# What makes a minibinder fit this DUF427 domain?

The target is a DUF427 domain-containing protein from Stappiaceae, possibly shown here as just one domain of it.

Target sequence: MTATALQAFNDAIRNPGNPDHLMVIKDVPRRIRIYHGATLIADSTSALRVLEIGKSFYDPVFYLPEADLKTGLVPVDRSTHCPIKGDASYVAVDGTEIGWVYRTPIPMADRLTAHYAFWPAKVRVVEGE

The starting binder is a minibinder of 83 residues.

Starting binder sequence: MSKYEKAFEASKEYVKSSFNLDDDEWRQFMLEVVDNYFEKGKLEKLSDEFMEFLAKKSGLSEEEVFSKIKEIVEQVAKLIKKQ

Modelled complex:
Amino acid sequence: MTATALQAFNDAIRNPGNPDHLMVIKDVPRRIRIYHGATLIADSTSALRVLEIGKSFYDPVFYLPEADLKTGLVPVDRSTHCPIKGDASYVAVDGTEIGWVYRTPIPMADRLTAHYAFWPAKVRVVEGE
Amino acid sequence: MSKYEKAFEASKEYVKSSFNLDDDEWRQFMLEVVDNYFEKGKLEKLSDEFMEFLAKKSGLSEEEVFSKIKEIVEQVAKLIKKQ
Repeated sequence: MTATALQAFNDAIRNPGNPDHLMVIKDVPRRIRIYHGATLIADSTSALRVLEIGKSFYDPVFYLPEADLKTGLVPVDRSTHCPIKGDASYVAVDGTEIGWVYRTPIPMADRLTAHYAFWPAKVRVVEGE
Repeated sequence: MSKYEKAFEASKEYVKSSFNLDDDEWRQFMLEVVDNYFEKGKLEKLSDEFMEFLAKKSGLSEEEVFSKIKEIVEQVAKLIKKQ
């Protein structure tokens, strides 16, 4: 039962069309705040962190639940598809696209439902109290 | 480009040979390294299951496995800082 030993590592979610493409969703045990300029966009103690390997190891991405948004975000007329997460919708503040959300992720990625991630070039992330 | 990409590729063969891992096992191990050591900032043993698996794969004791993990983390951290 050699597959049993591999399952000790196995909380990874895999792209069914490419098993080398995988992600892990982890709880973040600290406060995360997101700023766009002086504006507080989100403030969460329930953030998730996605660790993902696609073509390469990606930088980790924080995902914050919709309930923790502190500023209204405006939908942008843009959508993209990720085969391991589903369809992303994009959002803006003050006319600048700052991030995206998965409203109907694929079943494997359902923890990301209504969670927002933000472009690193558009926001400042503060970790901790 | 990810801050981890170059460092992880440069250390890949050392990590794989240290624990007798295939590519998929190496990828999963490096995700645990990112999560536990670089994102959380803790230099502690991985779960009992991870430590036991690495020990069985490598033929090392769990203390030797942890020593190898510390070496890998230090090496990767140096490579990241040079970027």

Where does the binder sit? On the target, a greasy patch of L22, V24, L51, I53 and F57 is flanked by charged D20, R14, K26 and R49. The short helix around A8 and F9 lies to one side, and the loop from S56 to P60 to another. The binder's helix 2 covers most of the patch, its N-terminal loop and helix 1 meet the S56 to P60 loop, and its helix 3 reaches the A8 and F9 side.

Every structure and every change in binding below is a computer model's prediction, not a measurement.

## 1. Q28Y and L31S

Both changes are in binder helix 2. Q28 packs against target F9, and L31 sits on L22, L51, I53 and F57. With Q28Y and L31S together, is binding to the target tightened or loosened?

Result: Loosened, the model predicts, and the baseline stays. The variant has no reliable modelled pose, so its new contacts are unknown. Small, polar S31 probably gives up greasy contact that L31 made.

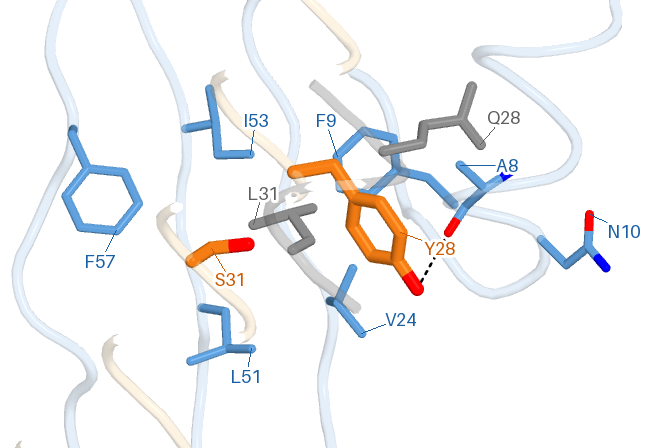
Close-up of Q28Y and L31S near target F9, V24, L51, I53 and F57, with old side chains gray, new ones orange and target residues blue. Dashes in these pictures mark polar contacts in a single prediction; the text follows the consensus of the predictions, so the two can differ.

## 2. E5D, F8Y, D24N and Q28D

In binder helix 1, E5 packs on target S56 and F8 on F57. In helix 2, D24 forms a salt bridge with R14 and Q28 packs on F9. I only have budget for variants predicted to improve binding. Does this one qualify?

Result: It doesn't; predicted binding goes down and the baseline is kept. No dependable pose is available. One likely cost is D24N, since neutral asparagine cannot keep the salt bridge with R14, but the four changes cannot be separated.

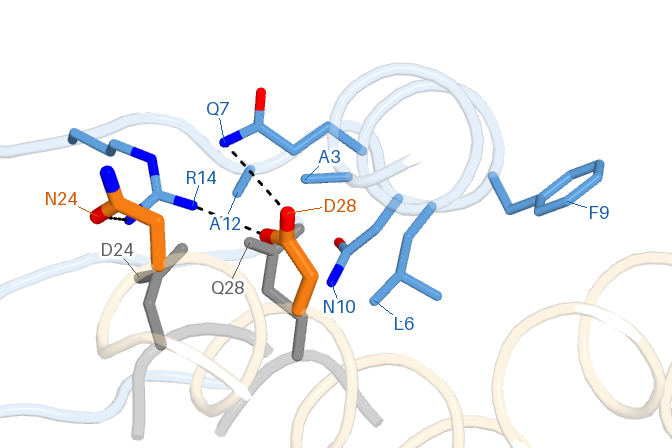
Close-up of D24N and Q28D near target L6, F9, A12 and R14.

## 3. D24E and E49G

D24, in binder helix 2, pairs with target R14. E49, in helix 3, packs on target A8. Hypothetically, would D24E with E49G make this binder better or worse at binding the target?

Result: Worse, by prediction, so the baseline is unchanged. The model does not settle on a pose. D24E keeps the negative charge, while E49G removes the side chain that met A8; that loss may matter, though the pair was tested only together.

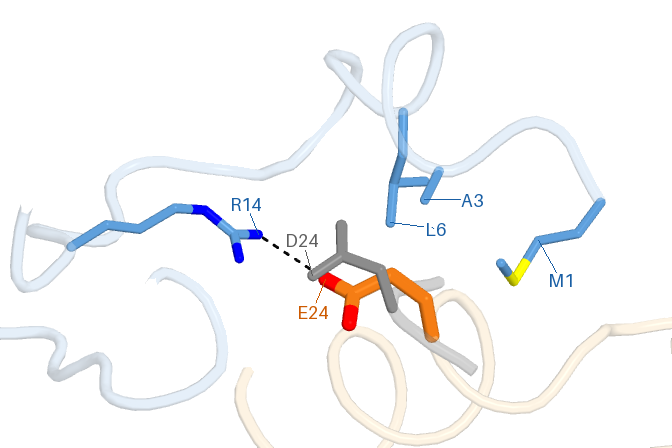
Close-up of D24E near target L6 and R14.

## 4. E5N, E25Q, R27E and E49P

E5 packs on target S56 and E49 on A8. In helix 2, E25 only grazes L6, while R27 packs on D20 and I53 and forms a salt bridge with D20. In terms of predicted binding, is this variant an improvement or a regression over the baseline?

Result: A predicted regression, and the baseline holds. The new contacts cannot be read with confidence. R27E is a plausible culprit, because it puts a negative side chain where a positive one paired with negative D20.

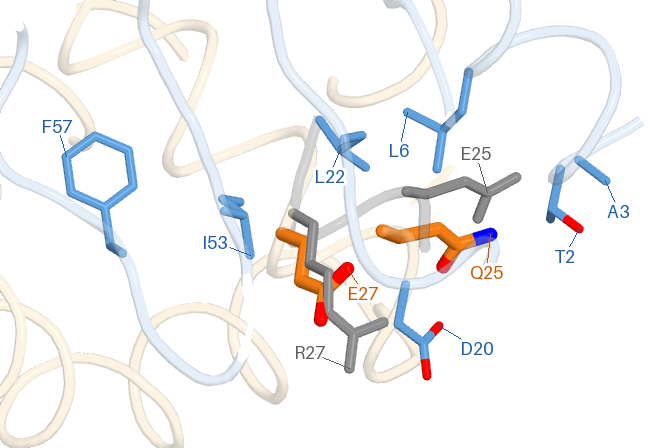
Close-up of E25Q and R27E near target L6, D20, L22, I53 and F57.

## 5. E25D and E49Q

E25 has only a slight contact with target L6, and E49 packs on A8. Following E25D and E49Q, how does the binder compare with the baseline in its predicted binding to the target?

Result: It is predicted to bind worse, and the baseline remains. Again there is no trustworthy pose. Both replacements are modest in size, and the earlier contacts do not explain the drop.

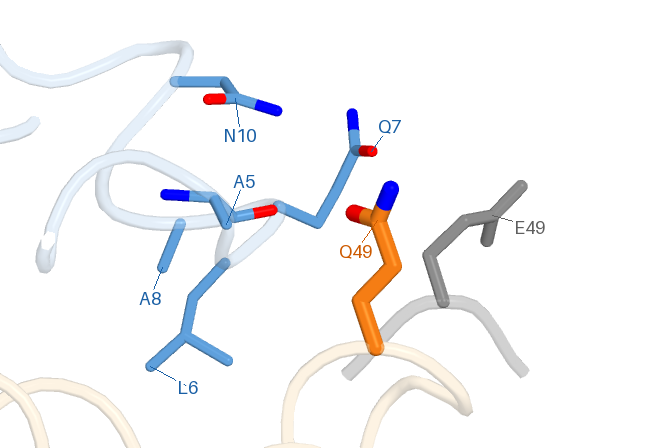
Close-up of E49Q near target L6, Q7 and A8.

## 6. S2T, E5S, K40R and F53I

S2, in the binder's N-terminal loop, hydrogen-bonds to the backbone of target F57 and to D59, and packs on Y58. E5 packs on S56, K40 lightly touches R49, and F53 in helix 3 packs on A5, L6 and F9. Is binding tightened or loosened by the four changes?

Result: Seemingly neither, in the model's estimate; the baseline stays. T2 keeps the hydrogen bond to the F57 backbone and packs on Y58 and D59. S5 just brushes S56 and F57, R40 brings a like charge close to R49, and I53 shifts to A8. Small gains and losses may cancel.

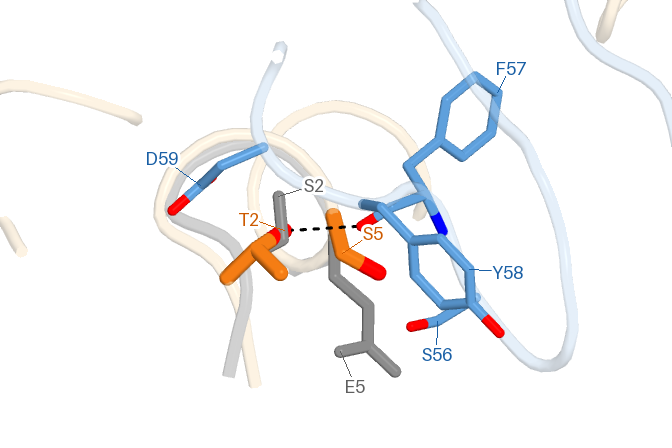
Close-up of S2T and E5S near target S56, F57, Y58 and D59.

## 7. Y4H, F8K, L31W and E39Y

In helix 1, Y4 packs on target P60 and F8 on F57. In helix 2, L31 covers L22, L51, I53 and F57, while E39 packs on R49 and P60 and forms a salt bridge with R49. Does this variant earn a place in a budget reserved for predicted improvements?

Result: It doesn't; binding is predicted to fall, and the baseline is retained. The pose is too uncertain to list contacts. F8K probably hurts by putting a charge where an aromatic ring met F57, though three other changes came with it.

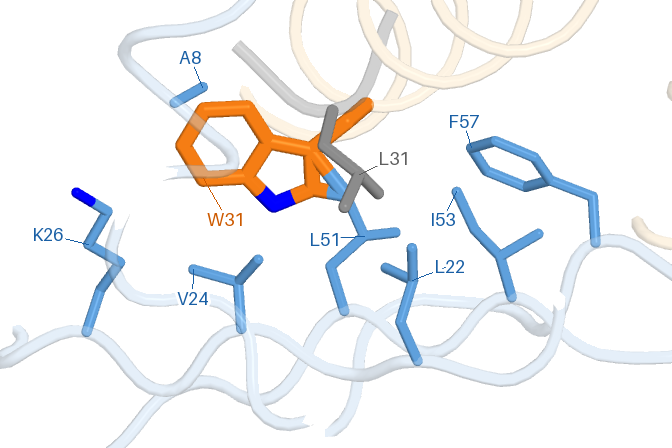
Close-up of L31W near target L22, V24, L51, I53 and F57.

## 8. D35S and K40R

D35, in helix 2, packs on target K26 and L51 and forms salt bridges with K26 and R49. K40 has a faint contact with R49. Would these two changes make the binder better or worse?

Result: Neither, according to the prediction, so the baseline is not replaced. S35 still packs on K26 and L51 but has no salt bridges, and R40 now grazes P29. S2 loses its packing on Y58, and E39 its packing on P60. The charge at 35 may therefore add little here, unless K40R hides its loss.

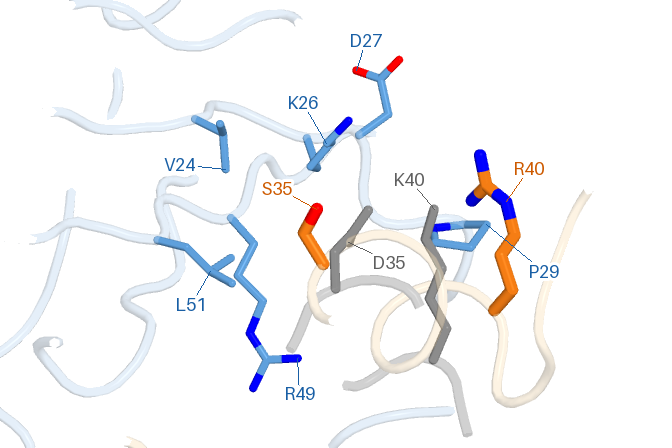
Close-up of D35S and K40R near target K26, P29, R49 and L51.

## 9. F8W, W26I, R27K and Q28L

F8 and W26 both pack on target F57. R27 packs on D20 and I53 with a salt bridge to D20, and Q28 packs on F9. Is this variant an improvement or a regression over the baseline?

Result: Neither; it is predicted to perform on par, and the baseline stands. W8 still packs on F57, K27 keeps the D20 salt bridge and I53 packing, and L28 packs on L6 and F9. I26 has no steady target contact, but V34 gains F57. S2 loses Y58, K3 its backbone hydrogen bond to D59, and E39 its packing on R49. Keeping an aromatic at 8 and a positive charge at 27 may explain the tolerance.

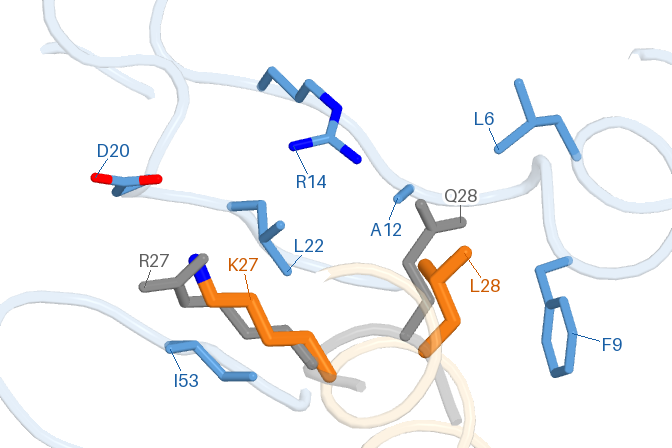
Close-up of R27K and Q28L near target L6, F9, D20 and I53.

## 10. E25K and K40Y

Both residues are in helix 2 and only lightly placed: E25 near target L6, K40 near R49. Following E25K and K40Y, how does the binder compare with the baseline?

Result: It is predicted to bind worse, and the baseline carries on. No firm pose emerges. Both changes alter charge, but such slight original contacts do not account for the loss.

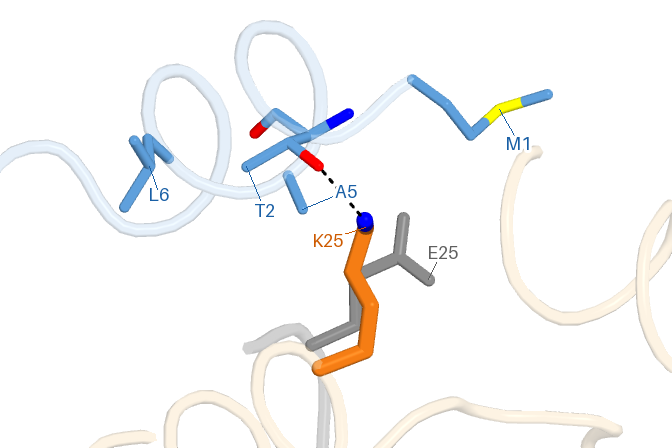
Close-up of E25K near target A5 and L6.

## 11. M30Q and L31I

M30 packs on target F57, and its helix 2 neighbor L31 on L22, L51, I53 and F57. With M30Q and L31I, is binding tightened or loosened?

Result: Tightened, by a large predicted margin, and this variant becomes the new baseline. Q30 packs on I53 and F57, and I31 on F9, L22, V24 and I53. Y4 and V34 gain packing on F57, and Q28 a hydrogen bond to the L6 backbone, while W26 lets go of F57. I31 stays greasy among greasy target residues, which plausibly helps, but the two changes share the credit.

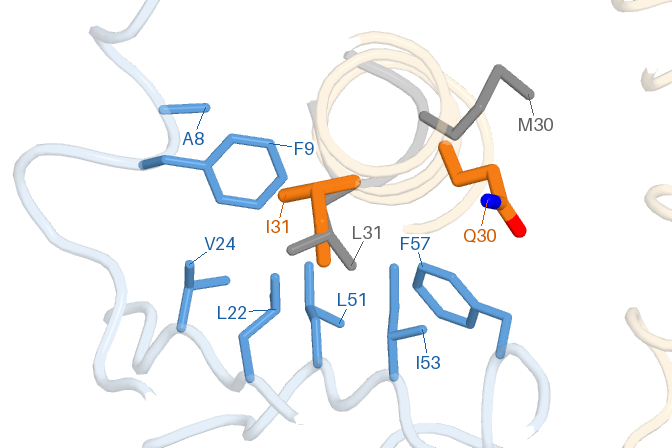
Close-up of M30Q and L31I near target F9, L22, V24, I53 and F57.

## 12. R27Y and I31V

In the new baseline, R27 packs on target F9, D20, L22 and I53 and keeps its salt bridge with D20. I31 packs on F9, L22, V24 and I53. Does R27Y with I31V qualify as a predicted improvement?

Result: It doesn't; predicted binding drops far below the baseline, which stays. Y27 still packs on D20, L22 and I53 but loses the salt bridge, and the smaller V31 reaches only V24. Q28 gains A8 but loses its packing on L6 and its hydrogen bond to the L6 backbone. The likely cost is lost charge pairing plus lost greasy contact.

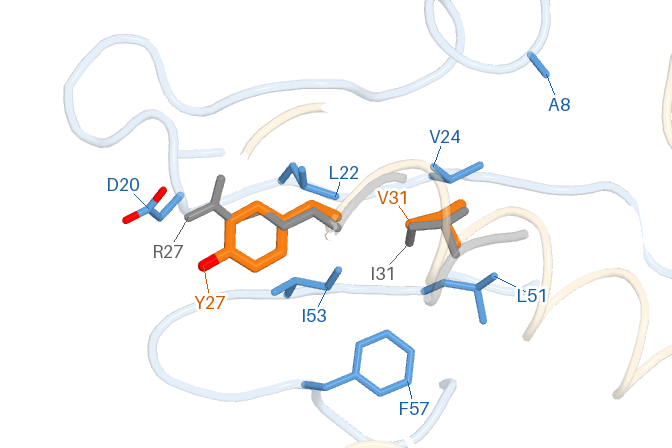
Close-up of R27Y and I31V near target D20, L22, V24 and I53.

## 13. D24I and Q28L

D24 has its salt bridge with target R14. Q28 now hydrogen-bonds to the backbone of A5 and L6 and packs on L6 and F9. Would D24I and Q28L make the binder better or worse?

Result: Much worse, by prediction; the baseline is unchanged. I24 only skims R14, P19, D20 and L22, and L28 packs on F9 alone. E32 gains a salt bridge with K26, but F8 loses F57. Leucine's side chain cannot hydrogen-bond as glutamine's did, and its packing here seems too thin to compensate.

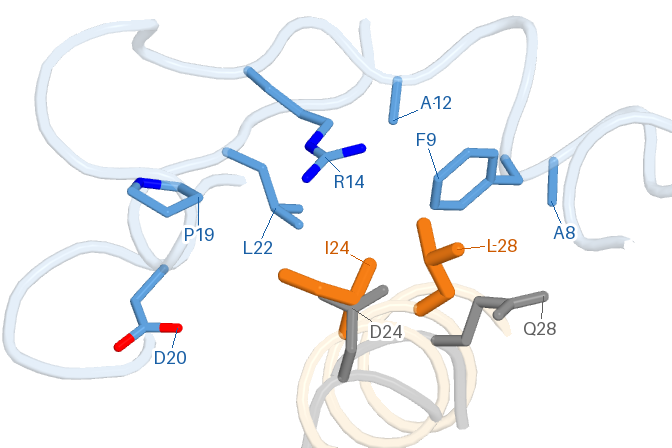
Close-up of D24I and Q28L near target F9, R14, P19, D20 and L22.

## 14. Y4R, E5R, D35Q and E49D

Y4 packs on target F57 and P60, and E5 on S56. D35 packs on K26 and L51 with a salt bridge to K26, and E49 barely meets Q7. Improvement or regression over the baseline?

Result: A large predicted regression, and the baseline holds. The new pose is unreliable. Y4R probably costs something by trading an aromatic ring against F57 and P60 for a charged chain, but no single change can be blamed.

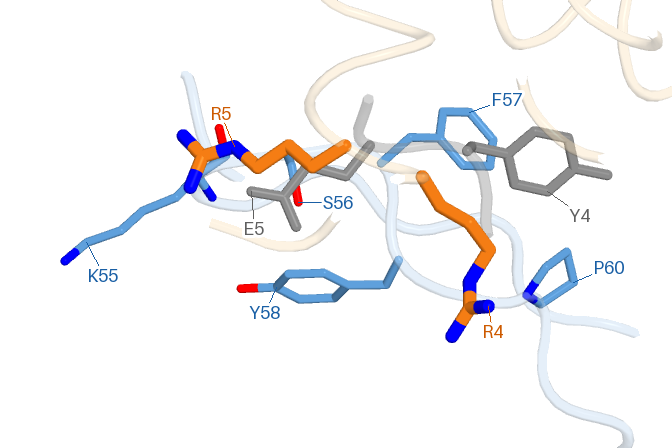
Close-up of Y4R and E5R near target S56, F57 and P60, with the variant laid onto the earlier design's pose.

## 15. Y4I, I31F, E39V and F53N

Y4 packs on target F57 and P60, and I31 on F9, L22, V24 and I53. E39 packs on R49 and P60 with a salt bridge to R49, while F53 has no steady target contact in this baseline. How does the changed binder compare?

Result: It is predicted to bind far worse, and the baseline remains. Its contacts cannot be modelled with confidence. E39V may contribute, since uncharged valine cannot pair with R49.

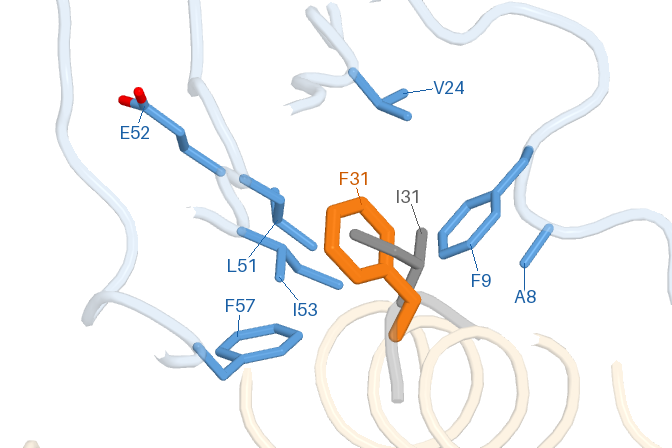
Close-up of I31F near target F9, V24, I53 and F57.

## 16. E5S, D24F, Q28W and D35L

E5 packs on target S56, and D24 pairs with R14. Q28 hydrogen-bonds to the backbone of A5 and L6 and packs on L6 and F9. D35 packs on K26 and L51 and pairs with K26. Is binding tightened or loosened?

Result: Tightened, the model predicts, and this variant becomes the new baseline. S5 hydrogen-bonds to S56 and the F57 backbone. F24 packs on F9, A12, R14 and L22; W28 on A8, F9 and V24; L35 on K26 and L51. R27 adds a hydrogen bond to the D20 backbone. The large aromatics at 24 and 28 may repay the lost polar bonds, though the four changes are not separated.

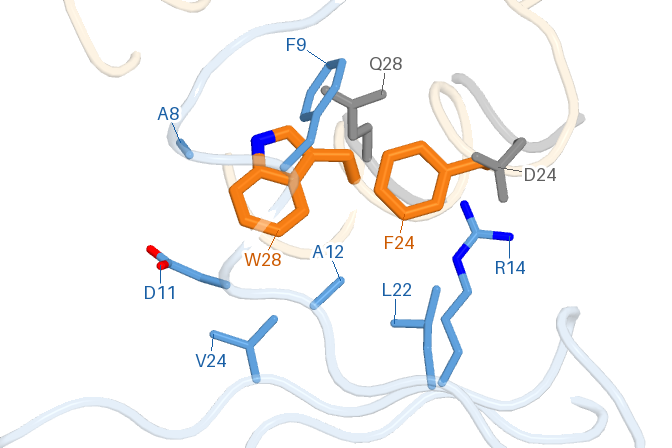
Close-up of D24F and Q28W near target A8, F9, A12, R14, L22 and V24.

## 17. F38L and K56E

F38 in helix 2 and K56 in helix 3 both lack steady target contacts. Do F38L and K56E together qualify as a predicted improvement?

Result: They don't; predicted binding goes down, and the baseline stays. L38 packs on R49 and P60, E39 loses P60, and E56 still touches nothing steadily. These contacts do not clearly explain the drop.

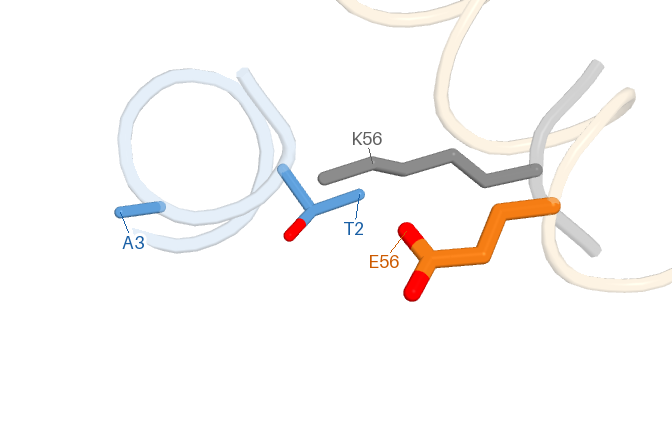
Close-up of K56E near target T2 and A3.

## Which design leads, and what does this target want?

The overall best is the round 16 design, carrying E5S, D24F, Q28W, M30Q, L31I and D35L. It is predicted to bind far better than the start.

Final binder sequence: MSKYSKAFEASKEYVKSSFNLDDFEWRWFQIEVVLNYFEKGKLEKLSDEFMEFLAKKSGLSEEEVFSKIKEIVEQVAKLIKKQ

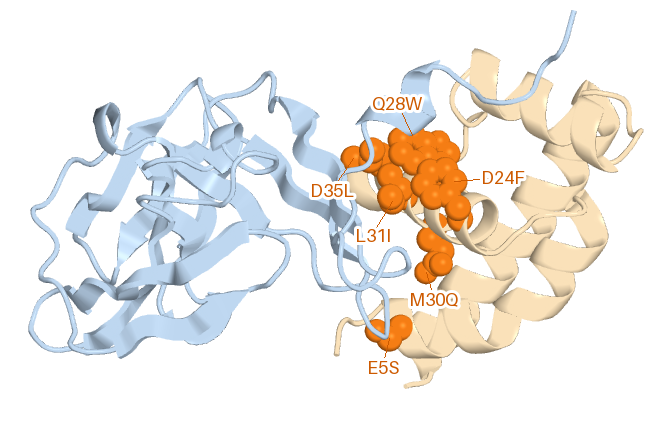
The whole final complex, with the target pale blue, the binder pale orange and the side chains that differ from the start shown as orange spheres.

Which positions carry the interface? Mostly helix 2. The predictions favor isoleucine at 31, facing V24 and I53; serine, tryptophan, valine and phenylalanine there all appear in weaker variants, though always with other changes. Position 27 wants a positive charge for D20: lysine is tolerated in company, while glutamate and tyrosine sit in losing sets.

Positions 24 and 28 seem to welcome large aromatics around F9, but only F24 and W28 together have support. Tyrosine at 28 and isoleucine at 24 came in losing pairs. At 35, leucine appears in the best design and serine is tolerated, so a charge there looks dispensable.

At the edge, the predictions favor keeping Y4 and an aromatic at 8 against F57, E39 opposite R49, and S2 and S5 for hydrogen bonds to the S56 to D59 loop. What should be avoided? Chiefly, negative charge facing D20, and small or polar side chains on the greasy patch at 31. Changes at E25 and E49 also recur in losing sets, for reasons the contacts leave open.